The target is CRISPR-associated endoribonuclease Cas2 from Thermoprotei.

Target sequence: MVKIIVVFDVLEEYREVRDELRRYLKDRGGFFRQYSVYEVDLPEREVSSFLRGIHRIIRKGAGRVEVLFPCSRCYSGIVEFDTYDSFSESVL

Starting antibody Fv, with VH and VL each numbered sequentially: VH: QVQLQETGGGLVQPGGSMKISCVTSGFSFGISLISWVRQSPGKGLEWVAEIRTFSNVSTTYYAPSVKGRFTVSRDDSQNMVYLQMNNLRAEDTGIYYCAQENFELWAFAYWGQGTTVTVSS VL: DIVLTQTPLTLPVSPGQRATISCRASQSLNEEQAEFFNWYQQKPGQPPKLLVHAASNLASGVPARFSGSGSGTDFTLTIHPVEPEDFATYYCQQLGSDSSTFGGGTKLEIK

Structure prediction before any mutation:
Amino acid sequence: MVKIIVVFDVLEEYREVRDELRRYLKDRGGFFRQYSVYEVDLPEREVSSFLRGIHRIIRKGAGRVEVLFPCSRCYSGIVEFDTYDSFSESVL
Amino acid sequence: QVQLQETGGGLVQPGGSMKISCVTSGFSFGISLISWVRQSPGKGLEWVAEIRTFSNVSTTYYAPSVKGRFTVSRDDSQNMVYLQMNNLRAEDTGIYYCAQENFELWAFAYWGQGTTVTVSS
Amino acid sequence: DIVLTQTPLTLPVSPGQRATISCRASQSLNEEQAEFFNWYQQKPGQPPKLLVHAASNLASGVPARFSGSGSGTDFTLTIHPVEPEDFATYYCQQLGSDSSTFGGGTKLEIK
């Protein structure tokens, strides 16, 4: 299995392309990390066709997609700062 | 900036073995699609083998004509790809290129200069 | 595996004329597969050079006298007008999911 992180940004006038990309990622077992960031795990033999599919979708609009292939050490070293709970509490 | 250079070709007898190398630079070696393509006067270009690497996961693919006789491998510490050729036949004679697939074009955009392998008695 | 058959094997033309090189796939390529259909030029003593990718897109620096087209089983590379520097061997290629296939080549020769 190859771990893949997909980061994308698509101009609002092409929101249908963004929605197609999101659906494409979800159909392949992608799960939401944060807005415009998805994580997907695929067998190696599927990765080339996966990248070809991303390219086919994004070329219909105007945007950018970055695809990361972190090693296990790099992935386990991701540092998160999550303040959503702090914001919800402060609204109180 | 992407550069590939083959080394290690030469003369070998039928049934013999040879290992050729591809030194790579100018791209992330940990994320790469590198193929071996050979060329002979009678056959033109023939894709031989590929190693695909996505981070620490590599998979290899082979043409039917070489499957079971050839093995592609890599050395991350030296940015090298190897082709081990066993049980060589006269039809394996040719110029061997290493080539990198470009993710933007989905084509072999970068090629080495080639190394010659001659299988002859 | 997909087999690519190029015709003709040799193509004599005079500078200024049109050259048309054909590549036929052994089975019909859908739109996705055609995005991975490429053409290369090779001059003696040099490695191949990418000319066309995705069946019809010119690679960077390739003159507009080159054009690629085709779908299904039939693909063509056209050179019009042929210039003296275009005399070389041309190869078609299809990049598969677990393999790659080249055509047999077409040598463009001065008539």

Every structure and outcome here is a computational prediction, untested by experiment.

The first design puts leucine in place of VH Ile31 and tyrosine in place of VH Glu104, and predicted affinity decreases. In the starting antibody, Ile31 rests against target Phe69, while Glu104 only grazes target His55. The variant cannot be placed reliably on the target, and neither swap can be blamed alone. The starting antibody remains the incumbent, the design to which new swaps are applied until one surpasses it.

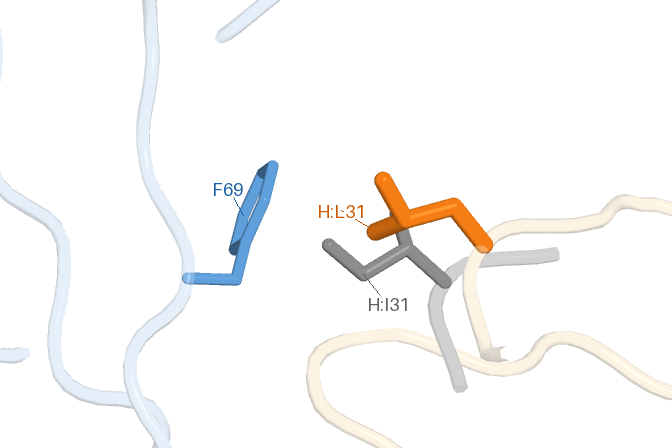
Leucine in place of VH Ile31 beside target Phe69, with the old side chain gray, the new one orange and the target blue. The close-ups each come from a single predicted structure, whose polar contacts are dashed; the description keeps to bonds found in a majority of the models.

With glutamine in place of VH Trp106, the modelled interface deteriorates. This CDR-H3 tryptophan lies against target Leu51 and Arg52 and hydrogen-bonds to target His55. Glutamine can form hydrogen bonds but has no broad aromatic face, which may be why no dependable binding arrangement emerges.

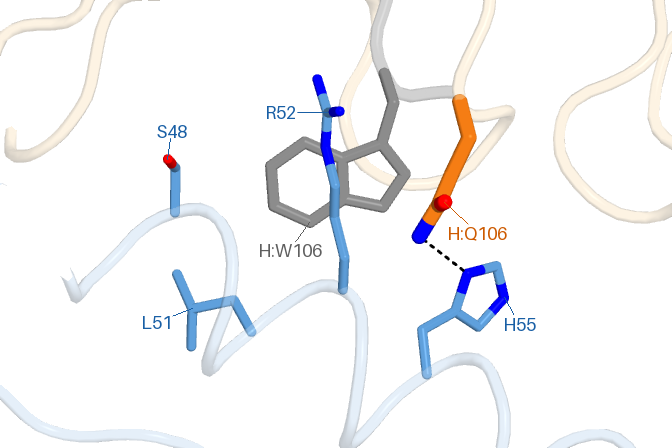
Glutamine in place of VH Trp106, with target Ser48, Leu51, Arg52 and His55.

Tyrosine in place of VH Thr59 is expected to reduce affinity. The threonine just reaches target Glu44, and with tyrosine the antibody's position becomes uncertain. So little contact is at stake that difficulty accommodating the ring seems the likelier cause.

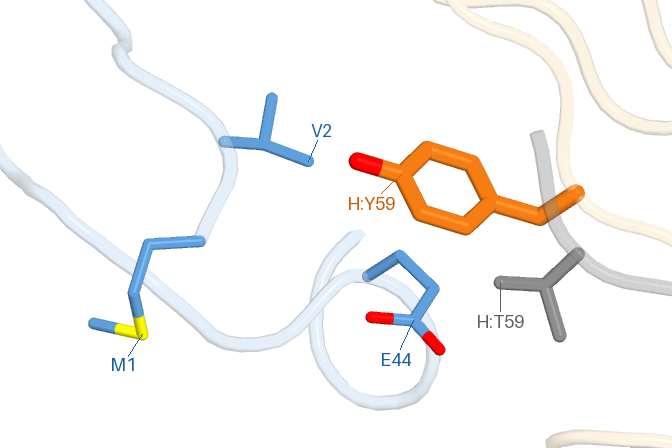
Tyrosine in place of VH Thr59, with target Met1, Val2 and Glu44.

Lysine in place of VH Arg52, together with isoleucine in place of VH Val57, leaves predicted affinity about the same. Where arginine brushed target Ser48, lysine packs against it and forms a hydrogen bond, but also brings its positive charge near the target's own Arg52. Isoleucine keeps valine's contacts with target Val2 and Glu44. Elsewhere, new packing on target Arg45 and Ser48 comes with lost contacts to target Arg56, Phe69 and Cys71. Gains and losses appear to cancel, and neither swap is kept.

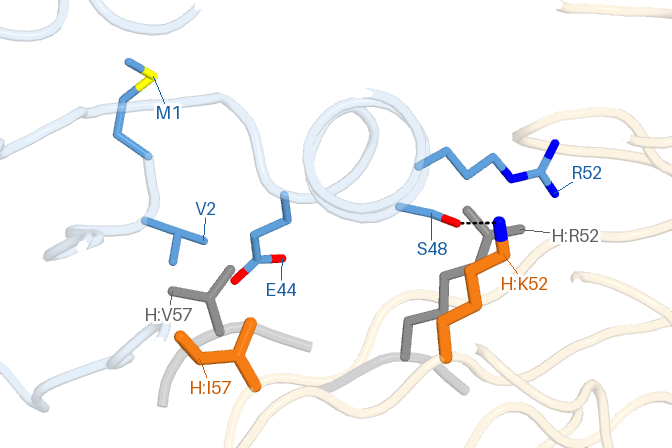
Lysine in place of VH Arg52 and isoleucine in place of VH Val57, with target Met1, Val2, Glu44, Ser48 and Arg52.

Glutamine in place of VL Ser97 makes little difference to the modelled interface. Serine has no consistent partner, and the longer glutamine only skims target Ser49 and Arg52. VH Arg52 gains packing on target Ser48, while VH Ser55 loses a hydrogen bond to the backbone of target Cys71. The incumbent stands.

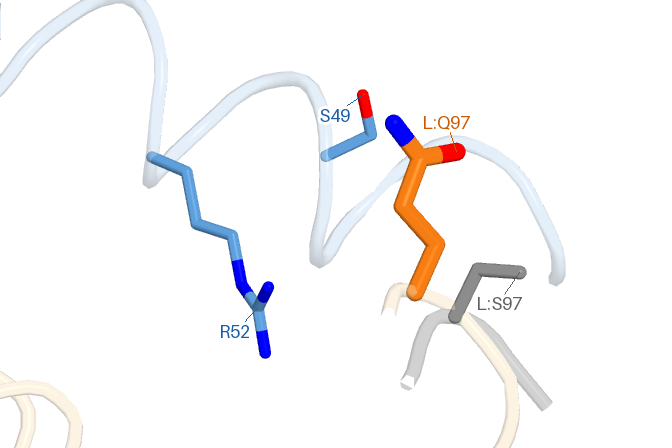
Glutamine in place of VL Ser97, with target Ser49 and Arg52.

The next design has lysine in place of VH Thr59 and tyrosine in place of VL Phe36, and predicted affinity decreases. Beforehand, Phe36 leans on target Arg52 and Thr59 lightly meets target Glu44. Lysine might seem a natural partner for that glutamate, but the modelled complex is too uncertain to show a salt bridge or reveal which swap does the harm.

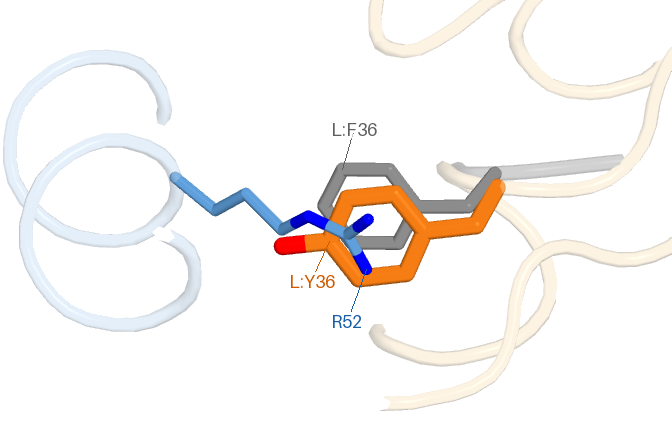
Tyrosine in place of VL Phe36, laid onto the incumbent's pose beside target Arg52.

With asparagine in place of VH Ser55, predicted affinity holds roughly level. Serine hydrogen-bonds to the target backbone at Phe69, Pro70 and Cys71. Asparagine retains only the Pro70 bond, but packs against both neighbours. Added packing elsewhere on target Arg45 and Ser48 may offset the lost bonds and a lost salt bridge between VL Glu35 and target Arg56. Serine stays.

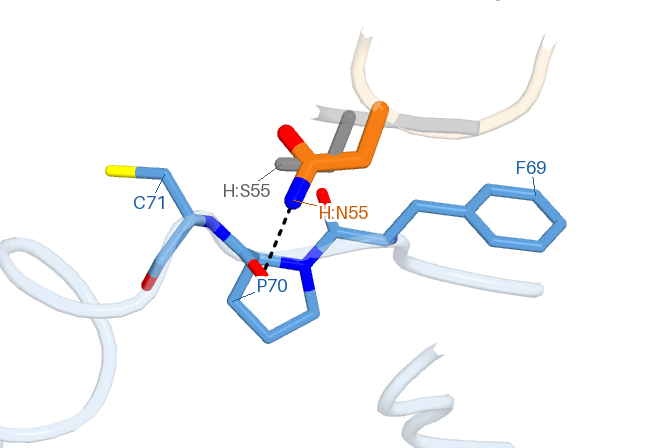
Asparagine in place of VH Ser55, with target Phe69, Pro70 and Cys71.

Methionine in place of VL Gly96 is expected to reduce affinity. Glycine makes marginal contact with target Arg52, and the variant finds no well-defined fit. CDR-L3 may need glycine's small size or backbone freedom here.

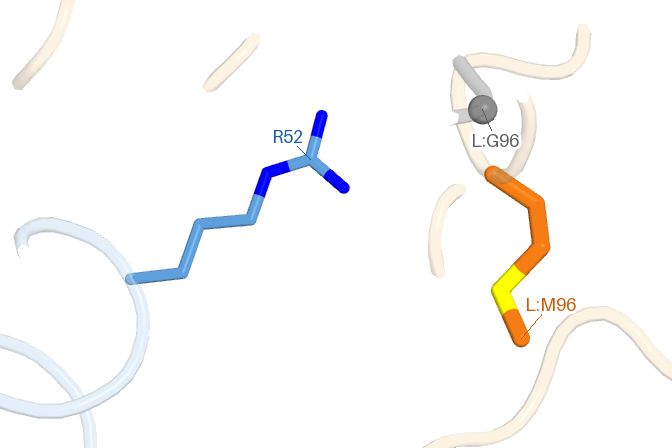
Methionine in place of VL Gly96, with target Arg52.

When proline stands in place of VH Val57, the modelled interface deteriorates. Valine sits against target Val2 and Glu44, whereas the proline variant has no trustworthy placement. Since isoleucine was tolerated in an earlier pair, the likely trouble is proline's constrained backbone and missing amide hydrogen.

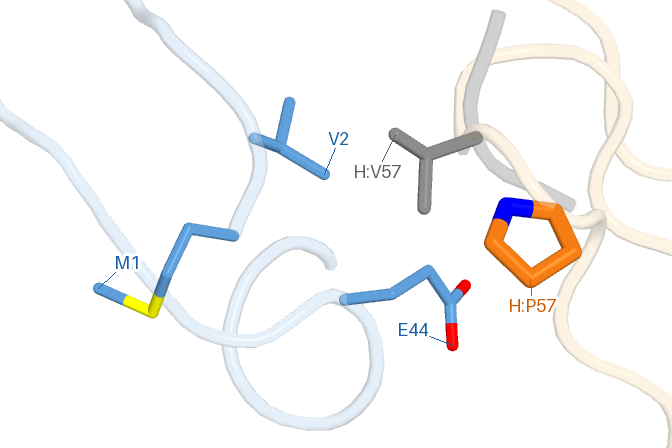
Proline in place of VH Val57, superimposed on the incumbent's pose with target Met1, Val2 and Glu44.

With tyrosine in place of VH Phe54 and aspartate in place of VH Asn56, predicted affinity increases. Tyrosine keeps phenylalanine's contacts with target Val47 and Phe69 and adds Val2 and Glu44. Asparagine hardly reached target Cys71, but aspartate packs against it and hydrogen-bonds to the backbone and side chain of target Ser72, donors well suited to a carboxylate. Target Glu44 also gains a salt bridge from VH Arg52 and packing from VH Tyr61, though it loses VH Val57. The salt bridge from VH Glu101 to target Arg52 and the hydrogen bond from VH Trp106 to target His55 disappear. The gains around CDR-H2 apparently outweigh these losses, and both swaps enter the new incumbent, their separate contributions unknown.

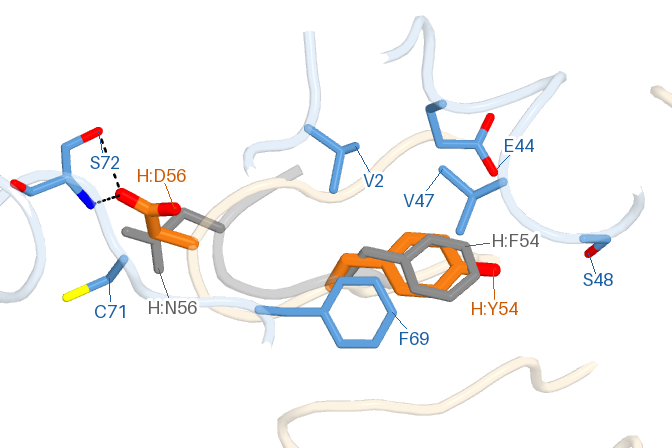
Tyrosine in place of VH Phe54 and aspartate in place of VH Asn56, with target Val2, Glu44, Val47, Ser48, Phe69, Cys71 and Ser72.

Leucine in place of VH Phe103 and phenylalanine in place of VH Trp106 leave predicted affinity essentially unchanged. Leucine gives up most of Phe103's contact with target Leu51, but the new phenylalanine covers target Ser48, Leu51 and Arg52 as tryptophan does. A smaller aromatic ring thus seems sufficient at 106, although neither swap is carried forward.

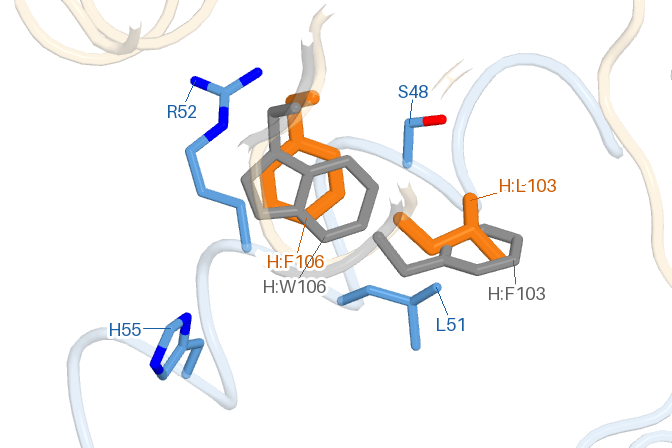
Leucine in place of VH Phe103 and phenylalanine in place of VH Trp106, with target Ser48, Leu51, Arg52 and His55.

Valine in place of VH Ser58 is expected to enhance affinity, and joins the incumbent. Neither residue touches the target consistently, so the contacts do not explain the gain. An effect on the shape of CDR-H2 is one possibility.

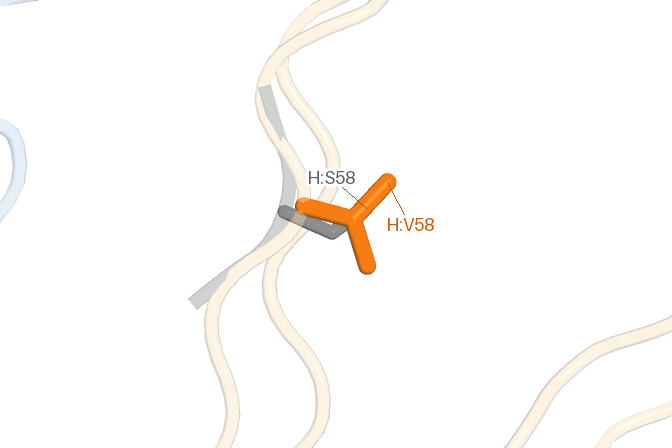
Valine in place of VH Ser58, with no target residue near enough to draw.

With glutamate in place of VH Trp106, the modelled interface deteriorates sharply. Tryptophan's packing on target Ser48, Leu51 and Arg52 gives way to an ill-defined complex, despite the prospect of pairing with the arginine's charge. Taken with the glutamine and phenylalanine designs, this suggests that the patch favors a flat, nonpolar surface.

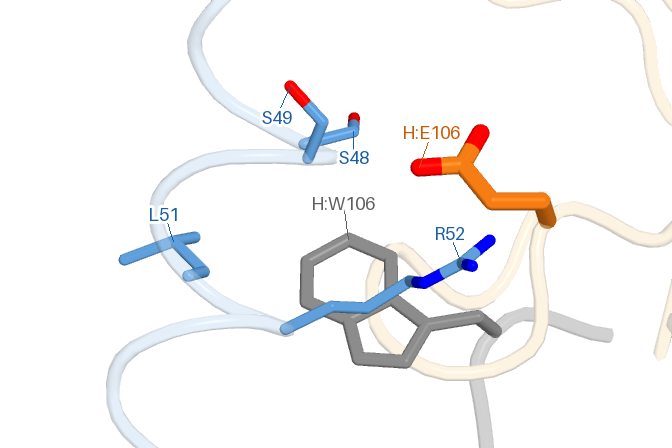
Glutamate in place of VH Trp106, with target Ser48, Ser49, Leu51 and Arg52.

The next design puts threonine in place of VL Phe36, and the modelled interface improves. By now the phenylalanine contacts target Ser48, Ser49 and Arg52, whereas threonine meets only Arg52. A small polar side chain may suit this polar stretch of helix better than a bulky ring, even with less contact. Threonine passes into the incumbent.

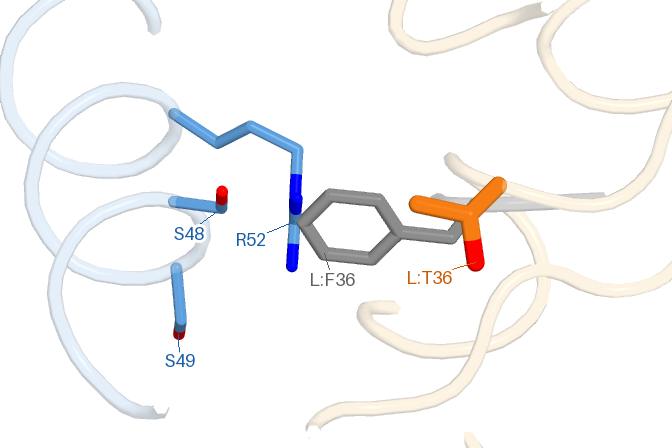
Threonine in place of VL Phe36, with target Ser48, Ser49 and Arg52.

Leucine in place of VH Tyr54 is expected to reduce affinity greatly. It still touches target Val2, Val47 and Phe69, but loses tyrosine's contact with target Glu44. Hydrophobicity alone appears insufficient, and the ring's shape and reach probably matter.

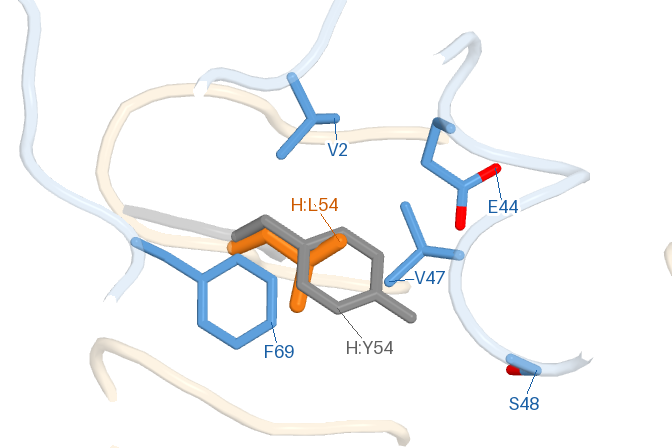
Leucine in place of VH Tyr54, with target Val2, Glu44, Val47, Ser48 and Phe69.

Proline in place of VH Val57 returns on the current incumbent, and predicted affinity decreases steeply. Valine now contacts only target Val2, yet the variant again lacks a reliable orientation. That so modest a contact carries so large a penalty points to disturbance of the loop itself.

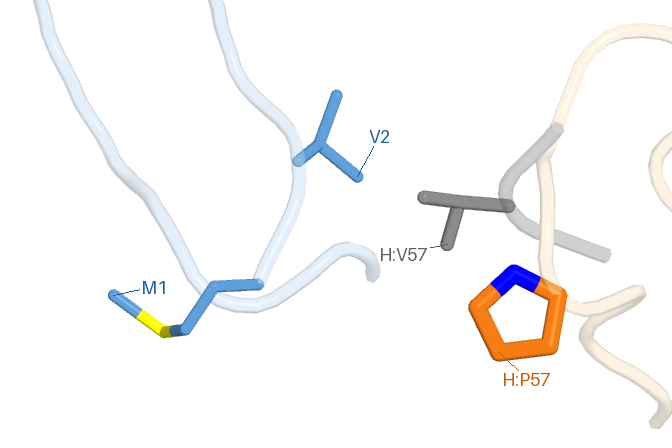
Proline in place of VH Val57, overlaid on the incumbent's pose with target Met1 and Val2.

With leucine in place of VL Glu35 and glutamine in place of VL Ser97, the modelled interface deteriorates. Glutamate forms salt bridges with target Arg52 and Arg56, whereas leucine merely brushes Arg56. Glutamine turns serine's faint contact with target Arg45 into packing and a backbone hydrogen bond. Because that swap alone was neutral in the starting antibody, the lost salt bridges are the likelier cause. Neither swap is kept.

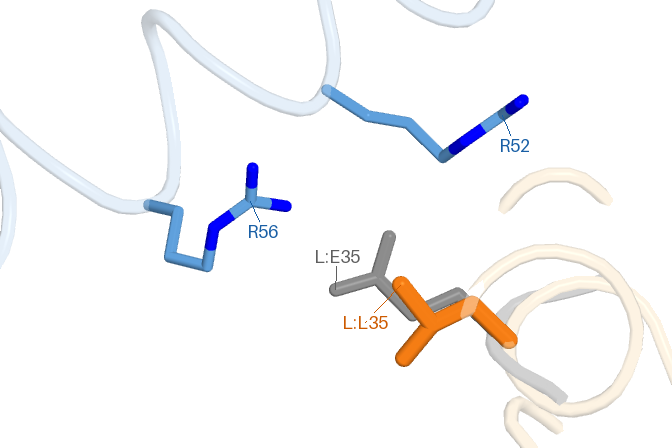
Leucine in place of VL Glu35, with target Arg52 and Arg56.

The best design overall carries VH Tyr54, Asp56 and Val58 with VL Thr36. Its interface is confidently modelled, and its predicted affinity is far above that of the starting antibody.

Final sequence: VH: QVQLQETGGGLVQPGGSMKISCVTSGFSFGISLISWVRQSPGKGLEWVAEIRTYSDVVTTYYAPSVKGRFTVSRDDSQNMVYLQMNNLRAEDTGIYYCAQENFELWAFAYWGQGTTVTVSS VL: DIVLTQTPLTLPVSPGQRATISCRASQSLNEEQAETFNWYQQKPGQPPKLLVHAASNLASGVPARFSGSGSGTDFTLTIHPVEPEDFATYYCQQLGSDSSTFGGGTKLEIK

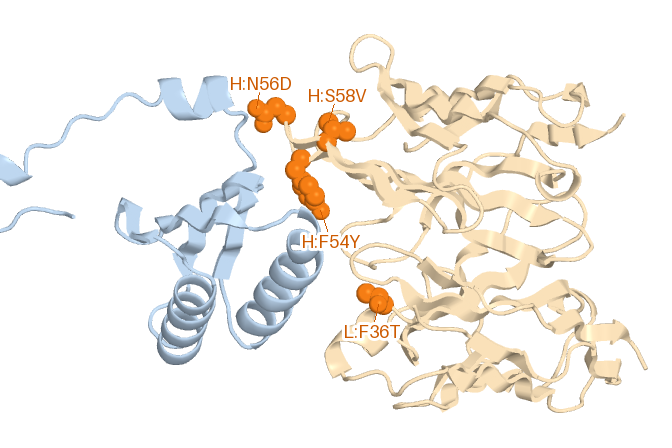
The whole final complex, with the target pale blue, the antibody pale orange and the side chains that differ from the start as orange spheres.

Against this target, the predictions favor a binder that engages two adjoining surfaces. On the first, VH Tyr54 lays an aromatic ring across target Val2, Glu44, Val47 and Phe69, flanked by the nonpolar VH Ile31 and Val57. Short polar side chains, VH Ser55 and Asp56, hydrogen-bond along the target from Phe69 to Ser72, while VH Arg52, Thr59 and Tyr61 surround target Glu44. Valine is preferred to serine at VH 58 without any steady contact.

On the second surface, the target helix around Leu51 and Arg52, the predictions favor an aromatic residue at VH 106, supported by VH Phe103. They also favor a small side chain such as threonine at VL 36, and an acidic one at VL 35 to pair with target Arg52 and Arg56.

They disfavor glutamine or glutamate at VH 106, leucine at VH 54, proline at VH 57, added bulk at VH 59 or VL 96, and probably loss of the charge at VL 35.